# Designing a minibinder for a lipocalin-like protein

The target is a lipocalin-like domain-containing protein from a Marinimicrobia bacterium.

Target sequence: MKLFTILFTLMMMSCTISNESVINGAWQYVSGNYKSDDSTTNITSDDVKSIKIYSNNHYSLITQFVSSDNFFAHSGLFNLDGESYTESFKIHKNTEKIGKSETFRYELNNNQLIISNDYMREVWEKIEE

Starting binder: MSAADRFSRAELRDLLENIGNPEVSGSRSYATVMMAYIYFPDPDFDPLADPERAKAILRERLA

Here is the predicted structure of the unmutated complex.
Amino acid sequence: MKLFTILFTLMMMSCTISNESVINGAWQYVSGNYKSDDSTTNITSDDVKSIKIYSNNHYSLITQFVSSDNFFAHSGLFNLDGESYTESFKIHKNTEKIGKSETFRYELNNNQLIISNDYMREVWEKIEE
Amino acid sequence: MSAADRFSRAELRDLLENIGNPEVSGSRSYATVMMAYIYFPDPDFDPLADPERAKAILRERLA
């Protein structure tokens, strides 16, 4: 059996791994659409630079605003259950959030993570290497 | 483009209603945080640490 055949088989096997494995790693913010009763707000990488890292059942997020010296950050646990994505806050810039959680729908593929509910849709891209 | 022009009046009204409001949760809380730090770029002013001053500035802008 040739080495190429073994490598090809291993690559095909990795296509069946769980979403928990696929989400692991680093993701960069691309854009978000945020709706209210009176307005819609679009935010992009021209406004913010944000990285979210997932490892096992933990996540960390840090956001830098392009126009200021301010940072926003939070981290904690995450869970994927069916189409549901939940962040449980252990460390948060807004201390009233500590001990709380937020649940969204998610879509995940090899290079894109989309997190959404009825009021928002965020697009994240996998950072490779 | 200046921070004053980044958001519409409707968007600024939503920011005024939501900033520092404990009843705001989920995705609206995140949007509020991002809008606040984008709209208030002064490195010496944190609009989430002093939401009443941020709201006063917004009220003047919207008057």

All structures and binding changes described here are computed predictions, not measurements.

## The binder's loops

Would the binder mutations Asn18Arg/Glu23Asp/Ser25Glu/Leu48Ile be a gain or a loss for binding? Ser25 grazes target Glu102, while the others make no lasting contact.

Result: A large predicted loss. The mutant cannot be placed reliably on the target, and no single mutation can be blamed. The starting binder remains the reference, the best design so far.

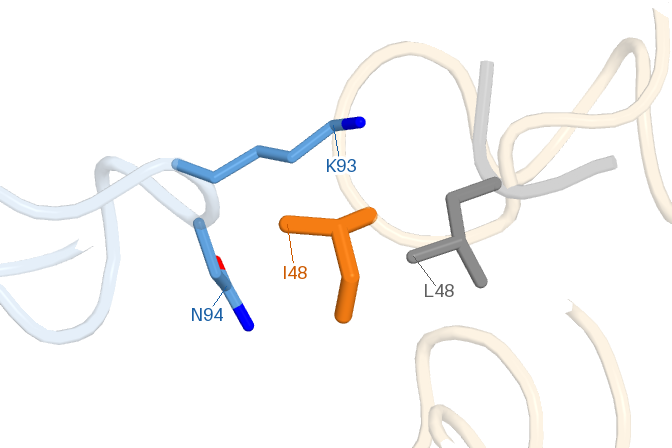
Leu48Ile near target Lys93 and Asn94, with the old side chain gray, the new one orange and target residues blue. In every panel, a dashed line is a polar contact in that particular model; the text counts only contacts that most of the models share.

Imagine changing only Pro41Ile, in a loop that rests against target Ser68. How would affinity compare?

Result: Much lower predicted affinity. Isoleucine finds no stable partner, and the binder docks differently. Proline's rigidity may hold the loop in a useful shape.

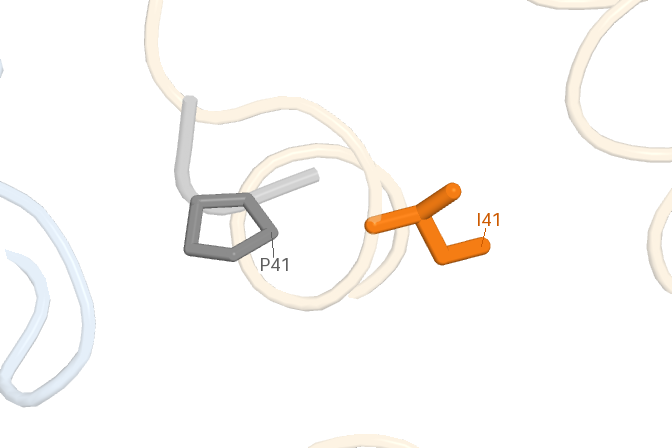
Pro41Ile, with the old binder laid onto the new pose and no target residue close enough to draw.

## Where the helices meet the target's strands

Does Met35Ile, in helix 2 against target Thr41, weaken the interaction?

Result: No, the modelled interaction tightens, and Met35Ile enters the reference. Ile35 still touches Thr41. Binder Phe7 reaches target Ile43, and binder Ser27 trades contact with target Met120 for hydrogen bonding to Glu102. The shorter, branched side chain may let the helices settle better.

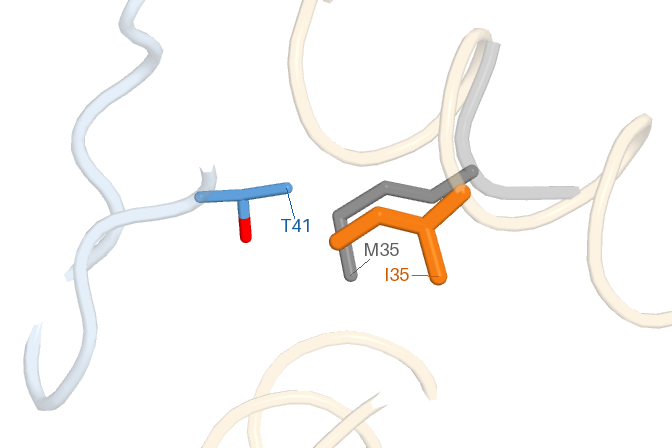
Met35Ile beside target Thr41.

Would Asp14Pro be a gain or a loss? In helix 1, Asp14 touches target Ser36 and the like-charged Asp38, and hydrogen-bonds to the Asp38 and Ser39 backbone and the Ser39 side chain.

Result: A large predicted loss. Proline keeps only the Ser36 contact. It cannot form those hydrogen bonds and probably strains the helix too.

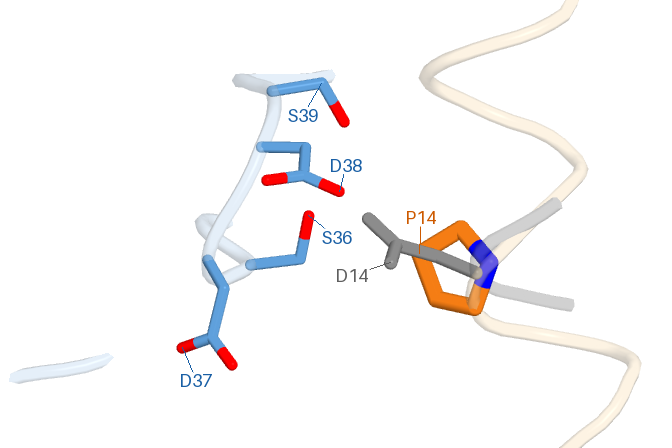
Asp14Pro beside target Ser36, Asp37, Asp38 and Ser39.

Suppose the only change is Val33Gln, where helix 2 leans on target Phe72. How would affinity compare?

Result: Higher predicted affinity, so Val33Gln is carried forward. Gln33 only brushes target Phe72 and Asn94, which hardly explains the gain. The benefit may be indirect: binder Tyr30 shifts from target Phe104 to Phe72, and binder Asn18 gains a hydrogen bond to target Ser36.

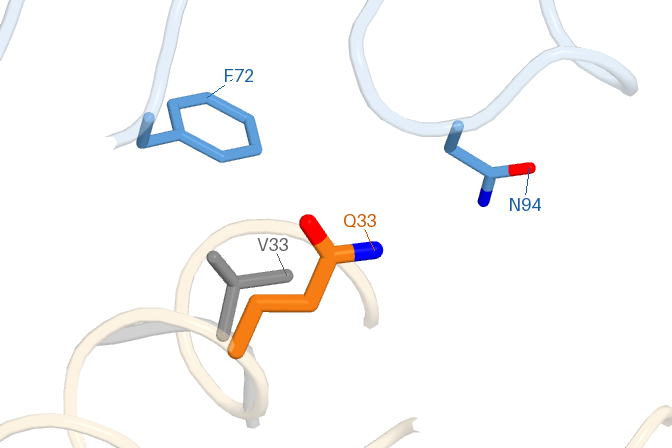
Val33Gln near target Phe72 and Asn94.

Does Glu11Ile weaken the interaction? Glu11, in helix 1, lies against target Ser39 and Thr41 and hydrogen-bonds to the latter.

Result: Yes, it is predicted to weaken it greatly, and no dependable binding arrangement emerges. Isoleucine's side chain cannot hydrogen-bond, which suggests that the polar link to Thr41 is an anchor.

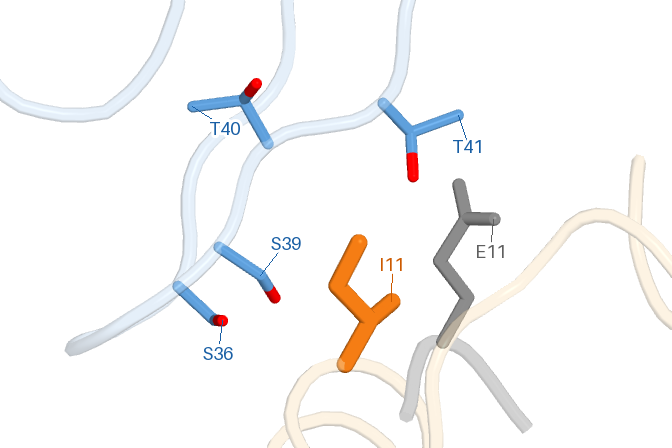
Glu11Ile with target Ser36, Ser39, Thr40 and Thr41.

Would Asp14Arg be a gain or a loss? It puts a positive charge near target Asp38, replacing the aspartate that bonds to that loop's backbone and Ser39.

Result: A large predicted loss. Arginine forms a salt bridge with Asp38 and a hydrogen bond to target Ser36, but gives up the original hydrogen bonds. Those appear to matter more than complementary charge.

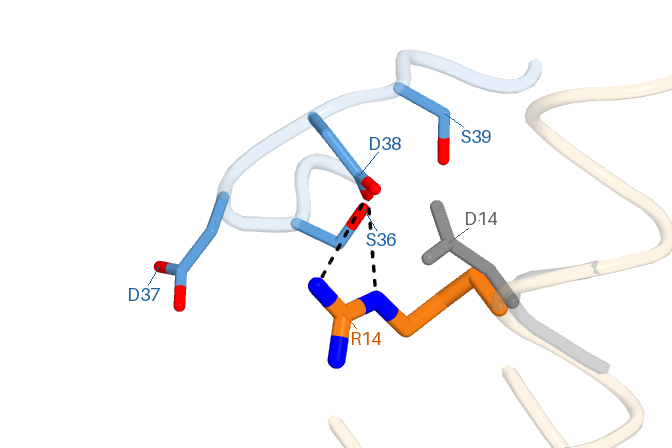
Asp14Arg beside the target loop from Ser36 to Ser39.

Imagine the mutant Gly26Tyr/Gln33Asp/Met34Gly/Tyr37Trp. In the reference, Gly26 skims target Lys97 and Glu102, and Gln33 skims target Phe72 and Asn94. Met34 sits on target Ile43, Val48 and Phe65, and Tyr37 on target Phe65, Asn70 and Lys93. How would affinity compare?

Result: Much lower predicted affinity, with a shifted pose. Tyr26 hydrogen-bonds to target Lys100, Asp33 engages target Asn94 and Lys97, and Trp37 keeps tyrosine's partners. Gly34 loses nearly all its hydrophobic packing, a plausible cause that this mutant does not isolate.

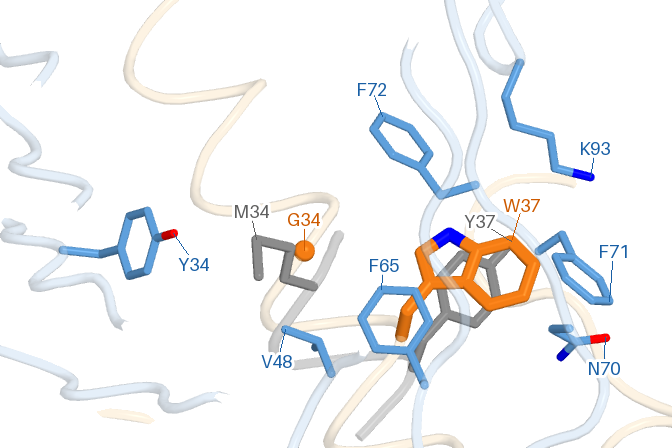
Met34Gly/Tyr37Trp among target residues including Val48, Phe65, Asn70 and Lys93.

## The target's acidic loop and hydrophobic patch

Does Glu17Arg weaken the interaction? Glu17, in helix 1, sits near the similarly negative target Asp37 and Asp38.

Result: No, the modelled interaction is essentially unaffected, and the reference stays. Arg17 forms a salt bridge with Asp38, perhaps too exposed to water to add much.

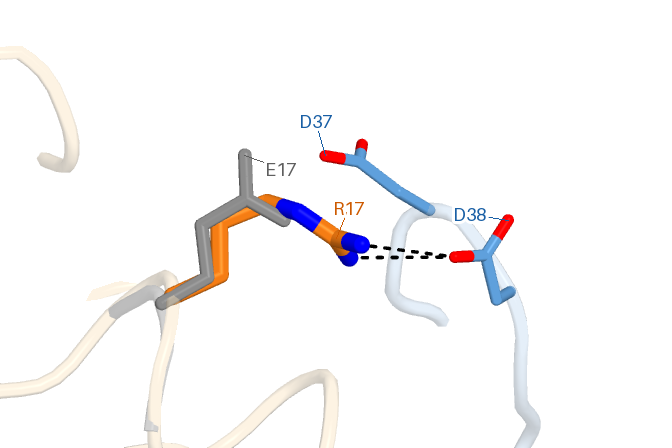
Glu17Arg near target Asp37 and Asp38.

Would Met34Leu, on the patch formed by target Ile43, Val48 and Phe65, be a gain or a loss?

Result: Neither, by prediction, so Met34 stays. Leucine keeps Ile43 and Phe65 and exchanges Val48 for target Tyr34. A hydrophobic side chain of similar size seems to serve equally well.

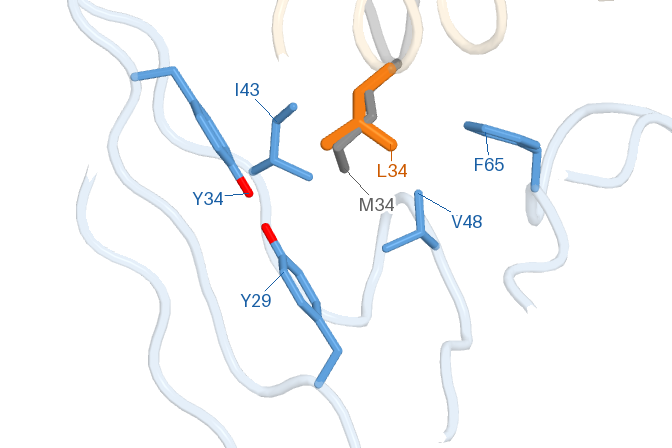
Met34Leu with target Tyr29, Tyr34, Ile43, Val48 and Phe65.

Picture the reference with only Arg28Leu. Arg28, in helix 2, forms a salt bridge with target Asp37 and lies against Tyr119. How would affinity compare?

Result: Much lower predicted affinity. Leucine retains the Tyr119 contact but loses the salt bridge, so this charge pair probably matters.

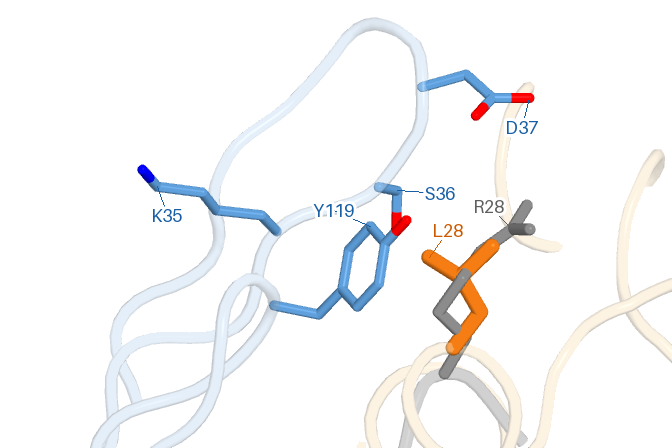
Arg28Leu near target Lys35, Ser36, Asp37 and Tyr119.

Does Asp14Glu weaken the interaction? It lengthens the side chain that meets target Ser36, Asp38 and Ser39 without changing its charge.

Result: Yes, the predicted weakening is large. Glutamate bonds to Ser36 and the Asp38 backbone but, like proline and arginine, loses Ser39. Aspartate's short reach appears to match this loop.

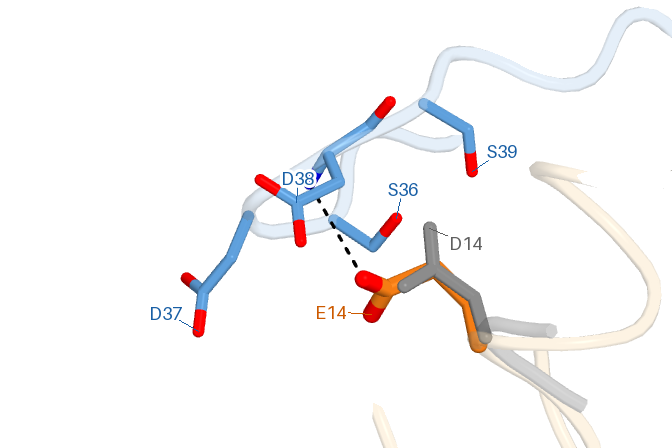
Asp14Glu beside target Ser36, Asp37, Asp38 and Ser39.

Would Met34Phe be a gain or a loss? It brings an aromatic ring to methionine's site on target Ile43, Val48 and Phe65.

Result: A large predicted loss. The ring keeps those partners and adds target Tyr29 and Tyr34, but binder Asn18, Ser27 and Tyr37 lose contacts. Its rigid bulk may push the rest of the interface out of place.

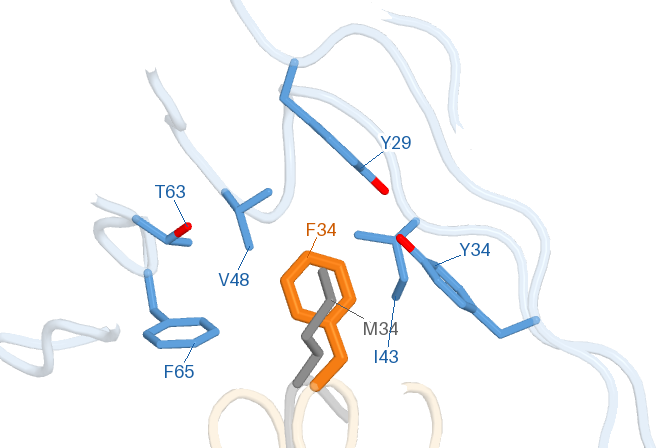
Met34Phe with target Tyr29, Tyr34, Ile43, Val48, Thr63 and Phe65.

## Polar contacts on the strands and at the rim

Imagine only Glu11Asn, shortening the residue that touches target Ser39 and hydrogen-bonds to Thr41. How would affinity compare?

Result: Lower predicted affinity. Asparagine bonds instead to target Ser39 and the Thr40 backbone. Staying polar may explain why it fares less badly than isoleucine, but the Thr41 link is gone.

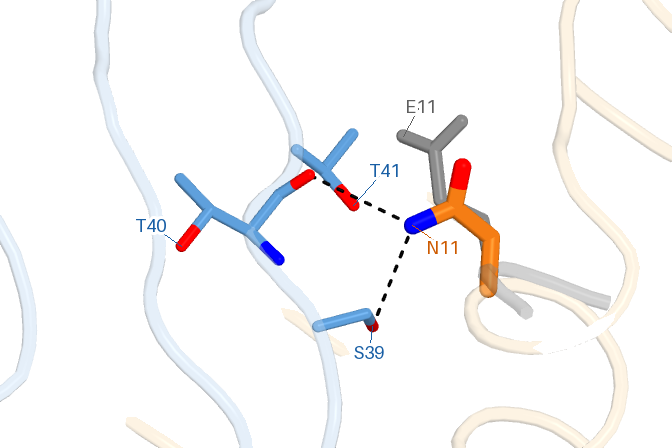
Glu11Asn beside target Ser39, Thr40 and Thr41.

Does Tyr30Arg weaken the interaction? Tyr30, in helix 2, nestles against target Tyr34 and Phe72 and hydrogen-bonds to Glu122.

Result: Yes, the modelled interaction weakens. Arginine forms salt bridges with target Glu87, Glu102 and Glu122 and touches Phe104, but approaches the positive Lys52. The new pairs probably fail to repay the lost aromatic packing.

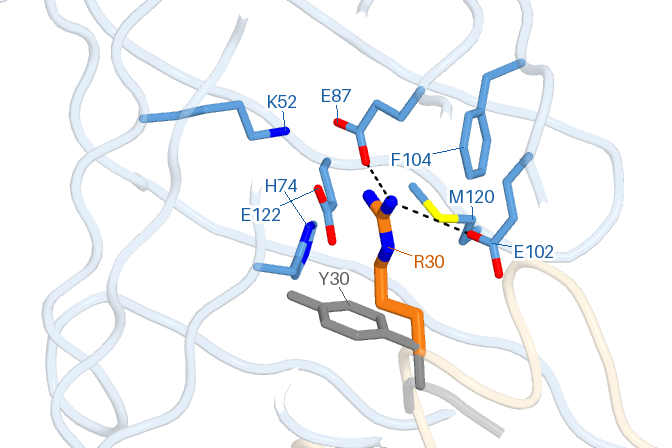
Tyr30Arg among target residues including Lys52, Glu87, Glu102, Phe104 and Glu122.

Would Glu17Arg/Met34Leu/Pro43Gly/Leu48Ile be a gain or a loss? Glu17 faces target Asp37 and Asp38, and Met34 covers the hydrophobic patch. Of the loop residues, Pro43 touches target Asp69 and Leu48 has no regular partner.

Result: A predicted gain, and this mutant becomes the reference. Arg17 pairs with Asp37 and Asp38, and Leu34 meets target Tyr34, Ile43 and Phe65. Gly43 and Ile48 just graze target Asp69 and Asn94, respectively, while binder Tyr30 adds packing against target Met120 and Glu122. Glu17Arg and Met34Leu were each neutral alone, so the gain may come from the loop mutations or from the combination.

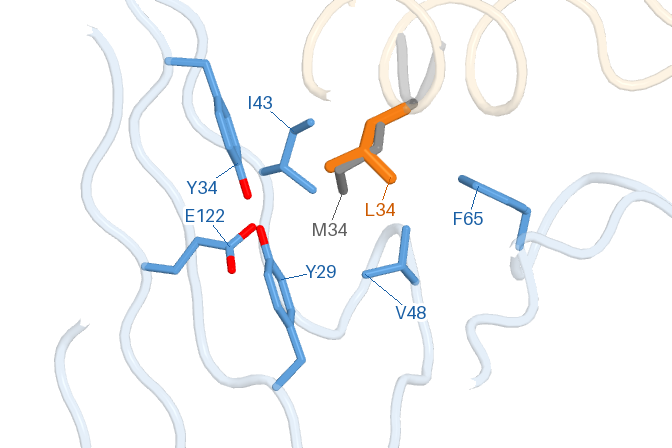
Met34Leu with target Tyr29, Tyr34, Ile43, Val48, Phe65 and Glu122.

Consider Asp14Glu/Asn18Leu/Ala31Arg/Ile35Phe. Asp14 grips the target loop at Asp38 and Ser39, Asn18 bonds to target Ser36, Ala31 touches target Tyr34, and Ile35 touches target Thr41. How would affinity compare?

Result: Much lower predicted affinity. Arg31 adds a bond to the target Lys35 backbone, and Phe35 spreads onto target Tyr34 and Ile43. However, Glu14 holds only Ser36, and Leu18 loses contact. Asp14Glu was very harmful alone and probably contributes here.

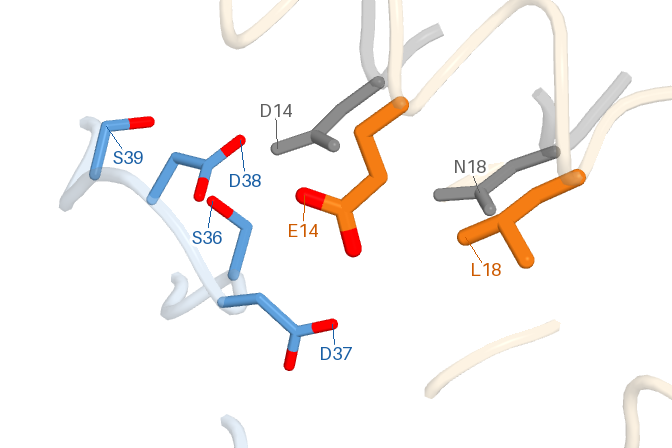
Asp14Glu/Asn18Leu beside the target loop from Ser36 to Ser39.

## The whole interface

The best design carries Glu17Arg/Val33Gln/Met34Leu/Met35Ile/Pro43Gly/Leu48Ile and is predicted to bind far better than the start.

Final binder: MSAADRFSRAELRDLLRNIGNPEVSGSRSYATQLIAYIYFPDGDFDPIADPERAKAILRERLA

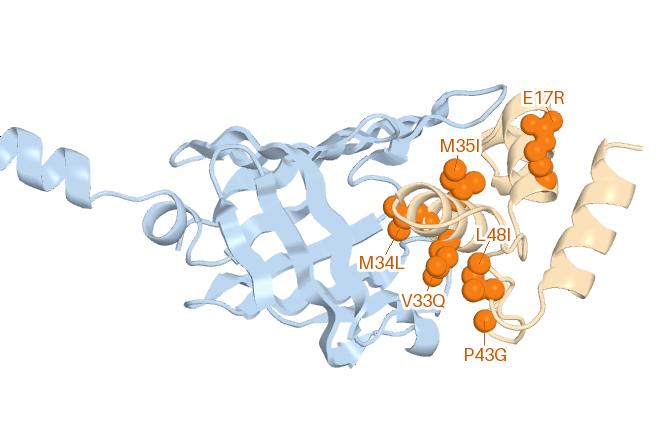
The final complex, with the target pale blue, the binder pale orange and the changed side chains as orange spheres.

On binder helix 1, the predictions favor polar side chains of just the right length: Glu11 for target Thr41, and Asp14 for the target loop around Ser39. Arginine at position 17 suits the neighboring acids, though it brings no clear gain alone.

On helix 2, they favor Arg28 against target Asp37, the aromatic Tyr30 against target Tyr34 and Phe72, glutamine at 33 and isoleucine at 35. Position 34 does best with a medium-sized hydrophobic residue, methionine or leucine, over target Ile43 and Phe65. The following binder loop favors proline at 41.

The predictions argue against a bulky ring at binder position 34, against removing the charge at 28, and against trading fitted hydrogen bonds or aromatic packing for new salt bridges.